# Side-chain changes in a nanobody against an IrrE N-terminal-like domain protein

The starting design is a 119-residue nanobody (VHH), modelled against helices and neighbouring loops of an IrrE N-terminal-like domain-containing protein from Flavobacteriales. All structures and binding effects here are computed rather than measured.

Target sequence: MPVKEKSLEVEKILFFLDEIGIKVVEKDLDNTFLPGLALGPSCIYIDFDKLLYPGDILHEAGHLAVTTTVERELVGTDKMATNWPTEGEEIATILWSFAAAKHLKLPIEFVFHPNGYKNDSEWLISNFNDENYIGLPFLEWAGLTLGKERAANEGKEAFPAMIKWLRE

Starting design: EVQLVESGGGVVQPGGSLRLSCAASGFSVYLSKMSWVRQAPGKGPEWVSSIIAILGRILYADSVKGRFTISRDNSKNTLYLQMNSLRPEDTALYYCAKETIHYSPVEYSSQGTLVTVSS

Computed backbone of the complex, before any changes:
């Protein structure tokens, strides 16, 4: 069902994106790969009349978040690398969206829904609930979070706690 | 540049076995969702099997469970499909595909290798 008015979950997500510096621009969109969503330079275009799965906003935000500041400004232009996002970035994005759902106190099923992940949704949920955080080396390398060992050494909270939300 | 090159097709009698290979370049098989798809003459494509190796995730179509095994060799960046107990209805063009995990669109596919199972 299209989302015609903003739910509490969507309002939480929009506020969060504003806080971390990802712009959201309301726009009429034609047929997009993700219903009601498209990426632009450092921004997410949303057509709320066509948005079916609001958790996908966090997935798209994750793509921007794990991309460097310079490259993020190129998204949606002809200057963006043709191989973006890479496979490693896709996996990092998935884990970033998990951290965002936890931060916002949203059910992780909101992000890892069967329409977006098909038969893999339950597998991802199970692995993340078991603290099997596939993608953590990328997020840690990019300076967004800490794994358990490094967090303990620095006296900080480990993933899913985040040091920052956007890669430089 | 992304390339997928498959091999190992041929003609085999019912009950026989074949091993298909799909050599990949330009991306990591280990980090990707990889699938085998087949298309019988005059029919649409049929999903056969998928692997997301980094997640330890393997899936099979009901029609091939227990007979086919998907695997990969990370050092050769190569995907495999071991097909045992082949039946005439397994006759098809088999190709490998690279997919994304989110929404699972096929990003790249190989040209295909023909498997013919005939008595």

Numbering runs sequentially along each chain, without an antibody scheme. The binder's Ile101, His102 and Tyr103 sit against a patch that includes target Leu34, Asp56, His59, Gly116 and Tyr117. Binder Ile54 and Leu55 cover a hydrophobic surface made of target Ile91, Trp123, Leu124 and Ile134. Salt bridges link binder Lys33 and Arg57 to target Asp120, and binder Lys98 to target Glu87.

Every change is in the binder. Each mutant is made from, and compared with, the best design so far, called the parent.

## Arg57Leu

Arg57 forms a salt bridge with target Asp120, hydrogen-bonds to the Asn119 backbone and lies against Trp123. Replacing it with leucine is expected to reduce affinity. The mutant cannot be placed reliably on the target, but leucine can make neither polar interaction, which is a likely cause.

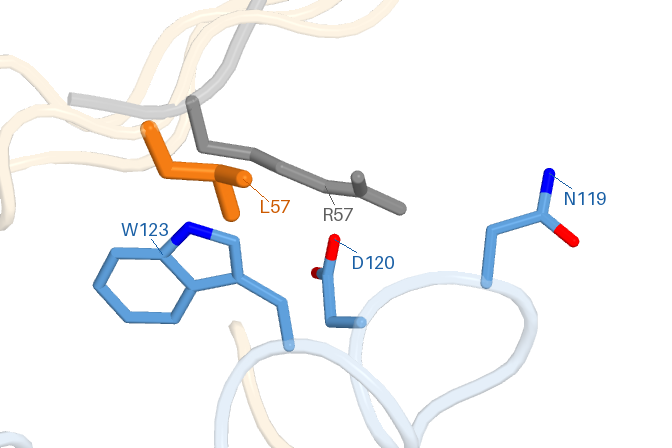
Arg57Leu, with the old side chain in gray, the new one in orange, and target Asn119, Asp120 and Trp123 in blue. Only one of the repeated predictions is pictured each time, with dashes for its possible hydrogen bonds; the text counts only contacts that most of the models share.

## Tyr103Phe

Tyr103 nestles among target Phe33, Leu34, Pro35 and Asn115, hydrogen-bonds to Asp56 and pairs backbone to backbone with Gly116. With phenylalanine, predicted affinity falls. The mutant's pose is uncertain. Since only the hydroxyl is removed, the bond to Asp56 probably matters.

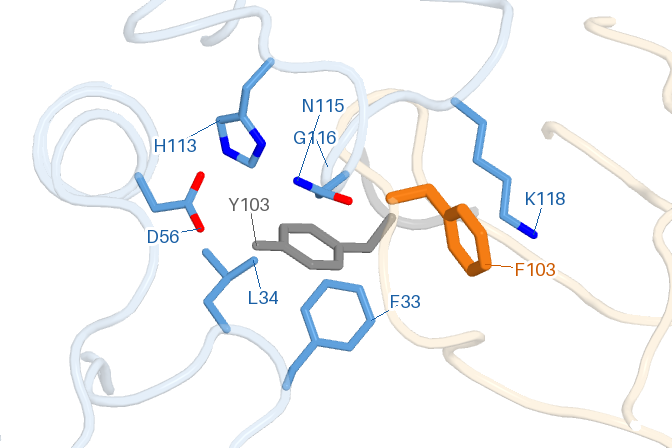
Tyr103Phe among target residues including Phe33, Leu34, Asp56 and Gly116.

## Ser104Leu

Ser104 only grazes target Lys118. When it becomes leucine, computed binding goes down. No dependable pose emerges, and the serine's slight contact does not explain the loss. The loop may not accommodate a larger, nonpolar residue here.

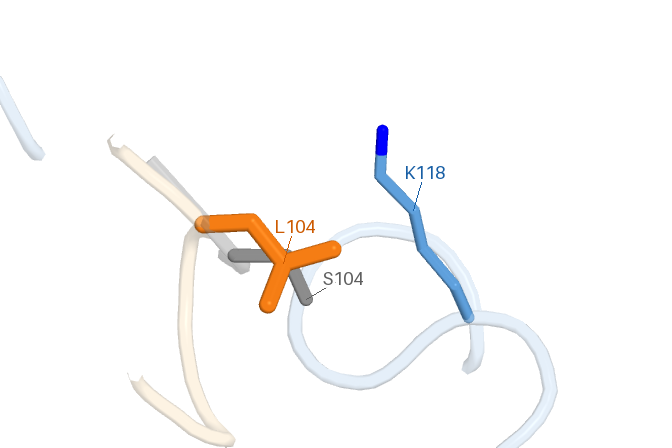
Ser104Leu beside target Lys118.

## Leu59Glu

Leu59 lies at the fringe of the interface, just reaching target Asn119 and Asp120. Glutamate leaves predicted binding about unchanged, and the parent is retained. The new side chain rests on Asn119 and hydrogen-bonds to it, but also brings a negative charge near Asp120. The two effects may cancel.

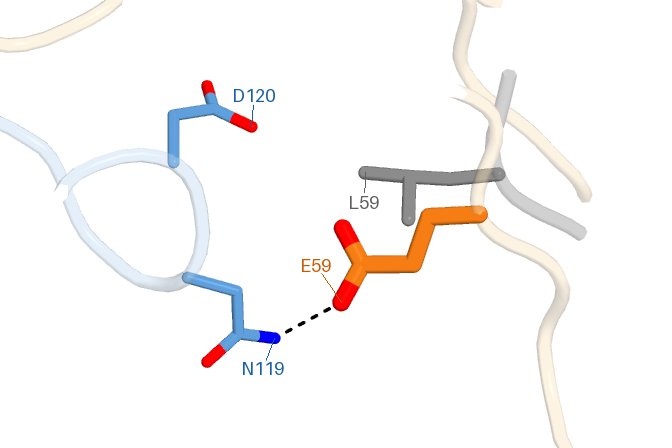
Leu59Glu beside target Asn119 and Asp120.

## Lys98Tyr

Lys98 lies against target Glu87 and forms a salt bridge with it. Predicted binding is reduced with tyrosine in its place. There is no trustworthy model of the new contacts, though a neutral ring cannot replace the charge pairing and may also be harder to fit.

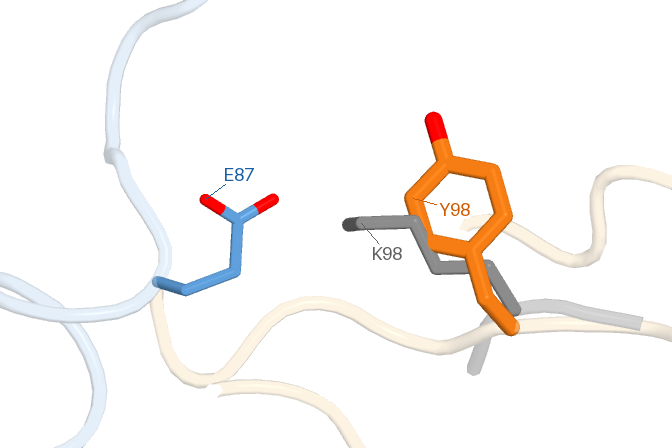
Lys98Tyr near target Glu87, with the mutant laid onto the parent's pose.

## Leu31Tyr

Leu31 also rests against target Glu87. Changing it to tyrosine lowers predicted affinity. How this mutant sits is unresolved, so the idea that a broad, rigid ring fits poorly beside Glu87 remains a guess.

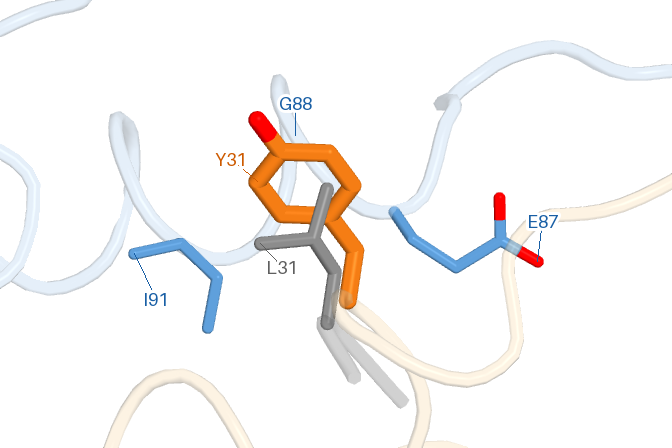
Leu31Tyr with target Glu87, Gly88 and Ile91.

## Lys33Tyr

Binder Lys33 makes a salt bridge with target Asp120. A tyrosine here is expected to reduce affinity. The complex is too uncertain to read contacts from, but removing a positive partner for the aspartate is a plausible cause.

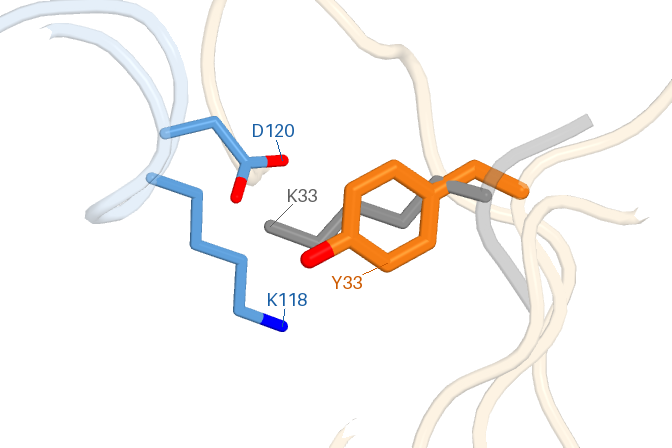
Lys33Tyr near target Lys118 and Asp120.

## Leu31Met

Leu31, in contact with target Glu87, now becomes methionine. Computed binding stays about level, so the starting design remains the parent. Methionine keeps the Glu87 contact, perhaps because a flexible chain fits where tyrosine does not. Elsewhere, binder Arg57 settles against target Asp120, while binder Ile54 and Leu55 lose touch with target Ile134 and Leu124, respectively.

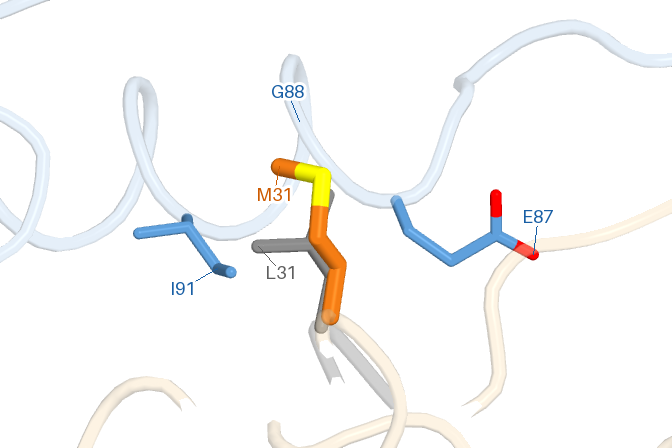
Leu31Met with target Glu87, Gly88 and Ile91.

## Pro105Tyr

Pro105 sits against Phe33 in a target loop. With tyrosine here, predicted affinity rises sharply, and this mutant becomes the parent. Tyr105 touches the same phenylalanine, while binder Ile54 loses contact with target Ile91. The contacts alone do not explain so large a gain. An aromatic ring may cover Phe33 more fully, or removing proline may let the binder's loop take a more suitable shape.

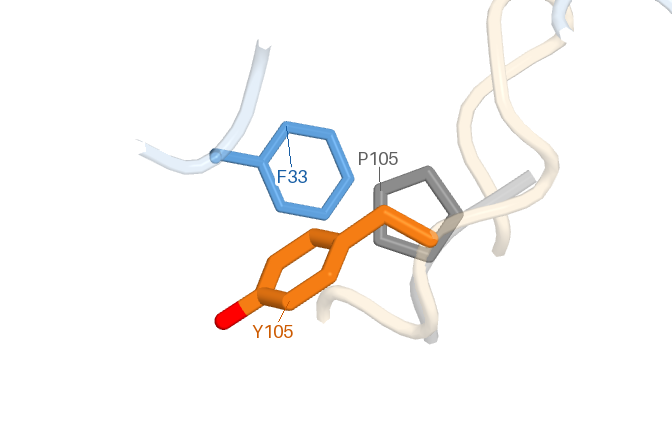
Pro105Tyr beside target Phe33.

## Tyr103Lys

In the new parent, Tyr103 touches target Phe33, Leu34, Pro35 and His113 and hydrogen-bonds to Asp56 and Gly116. Lysine sends computed binding down steeply. It keeps the Gly116 backbone bond and adds a hydrogen bond to Asn115, but leaves Pro35, Asp56 and His113. Binder His102 also loses its bond to target His59. Lost ring packing and a positive charge near target Lys118 probably both contribute.

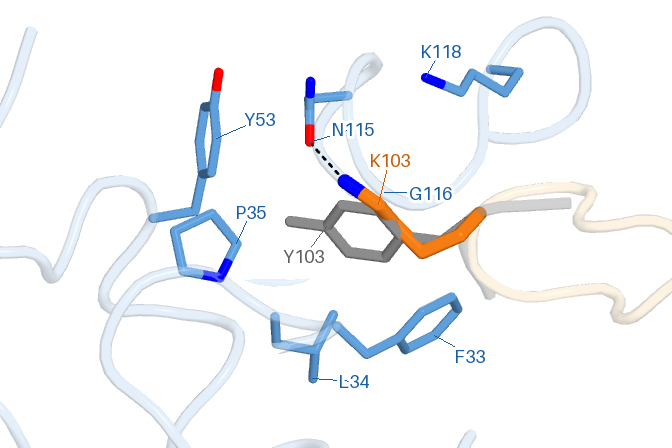
Tyr103Lys among target residues including Phe33, Leu34, Asn115, Gly116 and Lys118.

## His102Tyr

His102 hydrogen-bonds to target Asp56 and His59 and lies against Leu34, Gly116 and Tyr117. The change to tyrosine is expected to enhance affinity and is carried forward. Tyr102 keeps those neighbours, now packs against Asp56 as well as bonding to it, and hydrogen-bonds to His113 in place of His59. Binder Ile54 regains target Ile91. The longer side chain may fill the site more fully in this parent.

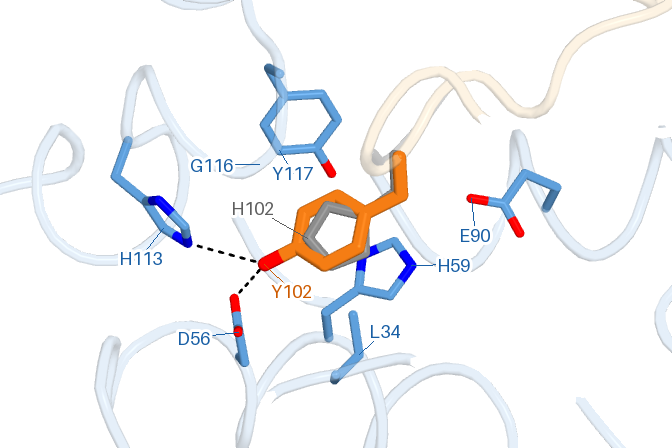
His102Tyr among target residues including Leu34, Asp56, His59, His113 and Tyr117.

## Tyr103Val

Tyr103 now contacts target Leu34, Pro35 and His113, alongside its bonds to Asp56 and Gly116. Predicted binding is greatly reduced with valine. Only the Gly116 backbone bond survives, joined by a contact with target Phe33. Together with the phenylalanine and lysine mutants, this suggests that the site favors both the ring's reach and its hydroxyl.

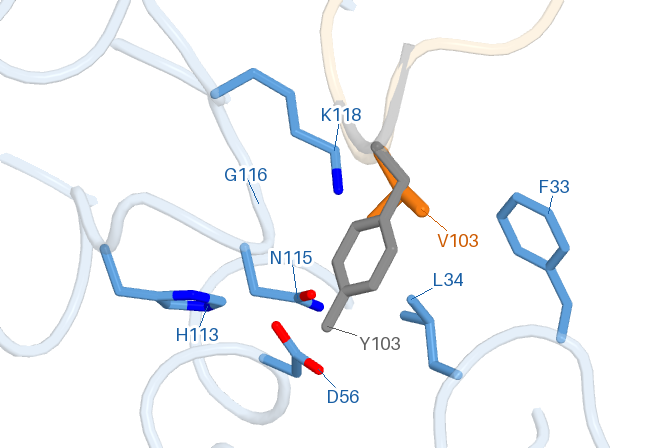
Tyr103Val among target residues including Phe33, Leu34, Asp56, His113 and Gly116.

## Arg57Lys

Arg57, which engages target Asp120, Trp123 and the Asn119 backbone, is exchanged for lysine. Predicted affinity falls a long way. Lysine nevertheless keeps the salt bridge, hydrogen bond and packing, and binder Tyr103 gains contact with target Phe33, so the contacts do not account for the drop. Arginine's flat guanidinium group may lie better on the tryptophan and offer better bonding geometry.

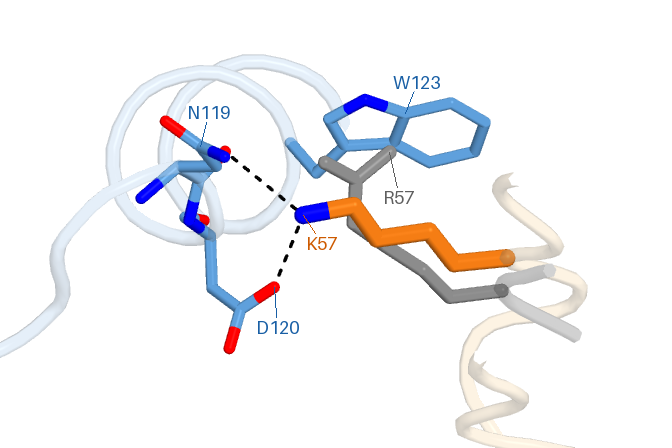
Arg57Lys with target Asn119, Asp120 and Trp123.

## Leu55Phe

In this parent, Leu55 touches target Trp123 and Ile134. Predicted binding is improved by phenylalanine, and the mutant takes over as parent. Phe55 holds on to both residues and also reaches Ile91 and Leu124. The larger ring probably buries more of this hydrophobic surface.

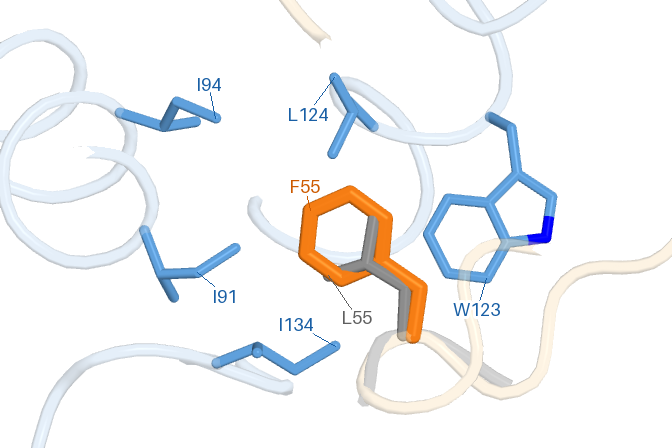
Leu55Phe with target Ile91, Ile94, Trp123, Leu124 and Ile134.

## Tyr102His

Tyr102, hydrogen-bonded to target Asp56 and His113, reverts to histidine. Computed binding is essentially unchanged, and the parent keeps tyrosine. Histidine bonds to Asp56 and His59 as before, while binder Tyr105 loses a hydrogen bond to the target Phe33 backbone that is present in the parent. Either polar ring seems to suit the site. Tyrosine's earlier advantage does not show with Phe55 present, and the contacts do not say why.

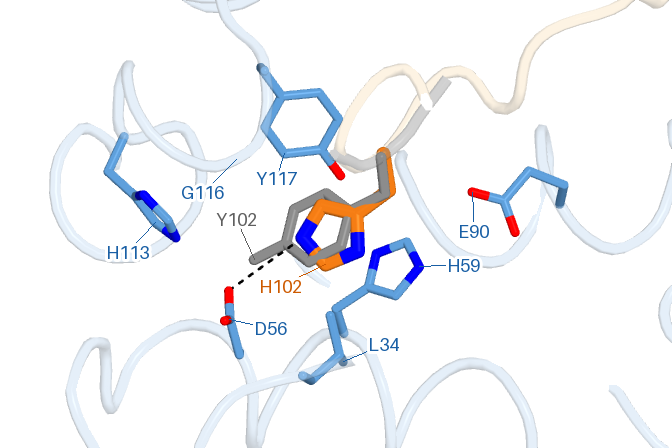
Tyr102His among target residues including Asp56, His59, His113 and Tyr117.

## Arg57Pro

Arg57 still bonds to target Asp120 and the Asn119 backbone while lying on Trp123. Proline is expected to reduce affinity severely. It retains only the Trp123 contact, and binder Tyr105 loses its bond to target Phe33. Binder Ile52 and Tyr103 pick up contacts with target Asp120 and Asn115, respectively, but these apparently cannot make up for arginine. Proline may also strain the backbone.

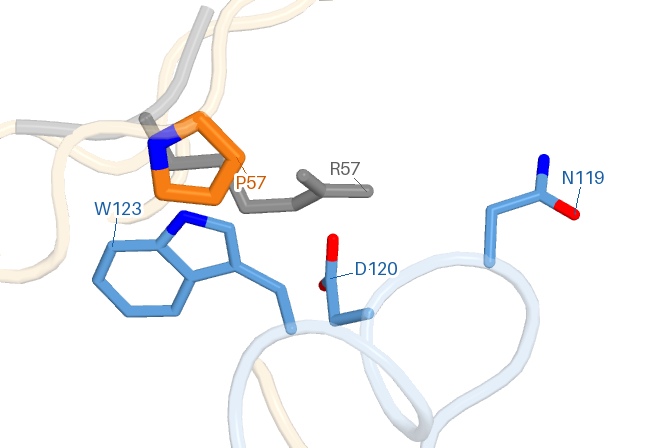
Arg57Pro with target Asn119, Asp120 and Trp123.

## Ser32Asn

Ser32 makes only glancing contact with target Glu87. With asparagine, computed binding goes down sharply. Asn32 presses against Glu87 and hydrogen-bonds to it, and the backbone of binder Ser28 bonds to it too. However, binder Lys98 loses its packing and salt bridge with Glu87, and binder Tyr105 its bond to target Phe33. The new neutral hydrogen bonds seem a poor trade for the charge pair.

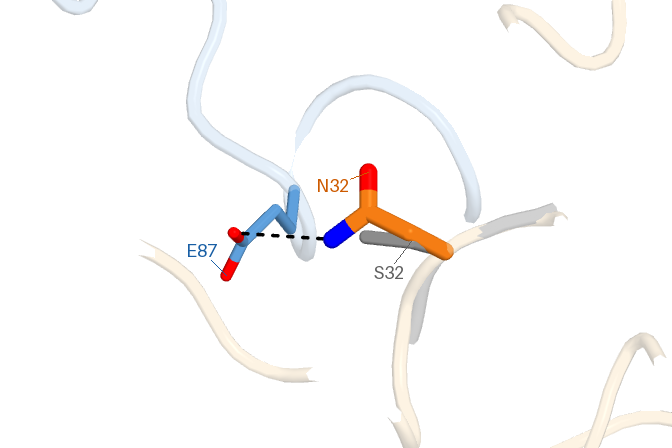
Ser32Asn beside target Glu87.

## Pro105Tyr/His102Tyr/Leu55Phe

The best design overall carries Pro105Tyr/His102Tyr/Leu55Phe. Its predicted binding is far better than that of the starting design, and its interface is modelled with confidence.

Final design: EVQLVESGGGVVQPGGSLRLSCAASGFSVYLSKMSWVRQAPGKGPEWVSSIIAIFGRILYADSVKGRFTISRDNSKNTLYLQMNSLRPEDTALYYCAKETIYYSYVEYSSQGTLVTVSS

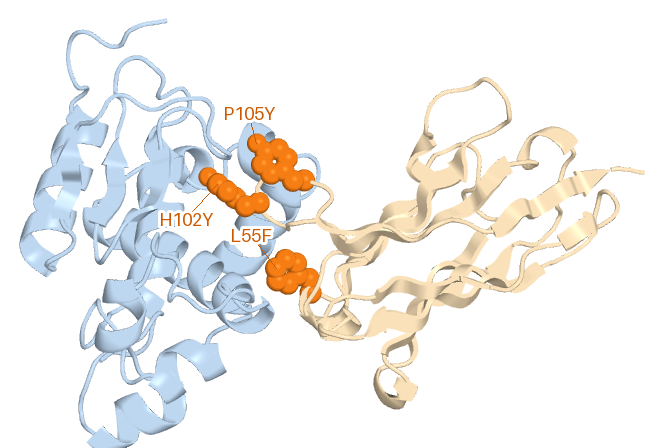
The whole final complex, with the target in pale blue, the binder in pale orange, and the changed side chains Phe55, Tyr102 and Tyr105 as orange spheres.

## What this target wants from a binder

The predictions favor aromatic side chains facing the target's Phe33, Leu34 and Asp56. Binder position 103 does best with tyrosine, whose ring packs against the target's loops while its hydroxyl reaches Asp56. Position 102 accepts tyrosine or histidine, both rings able to hydrogen-bond. Tyrosine at 105, against target Phe33, gives the largest predicted gain. On the hydrophobic surface around target Trp123, phenylalanine is preferred to leucine at binder position 55.

They also favor positive partners for the target's acidic residues: binder Lys98 for Glu87, and binder Lys33 and Arg57 for Asp120. At position 57, charge alone appears insufficient, since even lysine fares much worse. Binder position 31 tolerates leucine or methionine, and 59 leucine or glutamate.

The computed results argue against replacing binder Arg57 or Tyr103, putting tyrosine at 31, 33 or 98, and enlarging Ser32 to asparagine or Ser104 to leucine. An added hydrogen bond is not expected to help when it comes with a nearby like charge or displaces an existing salt bridge.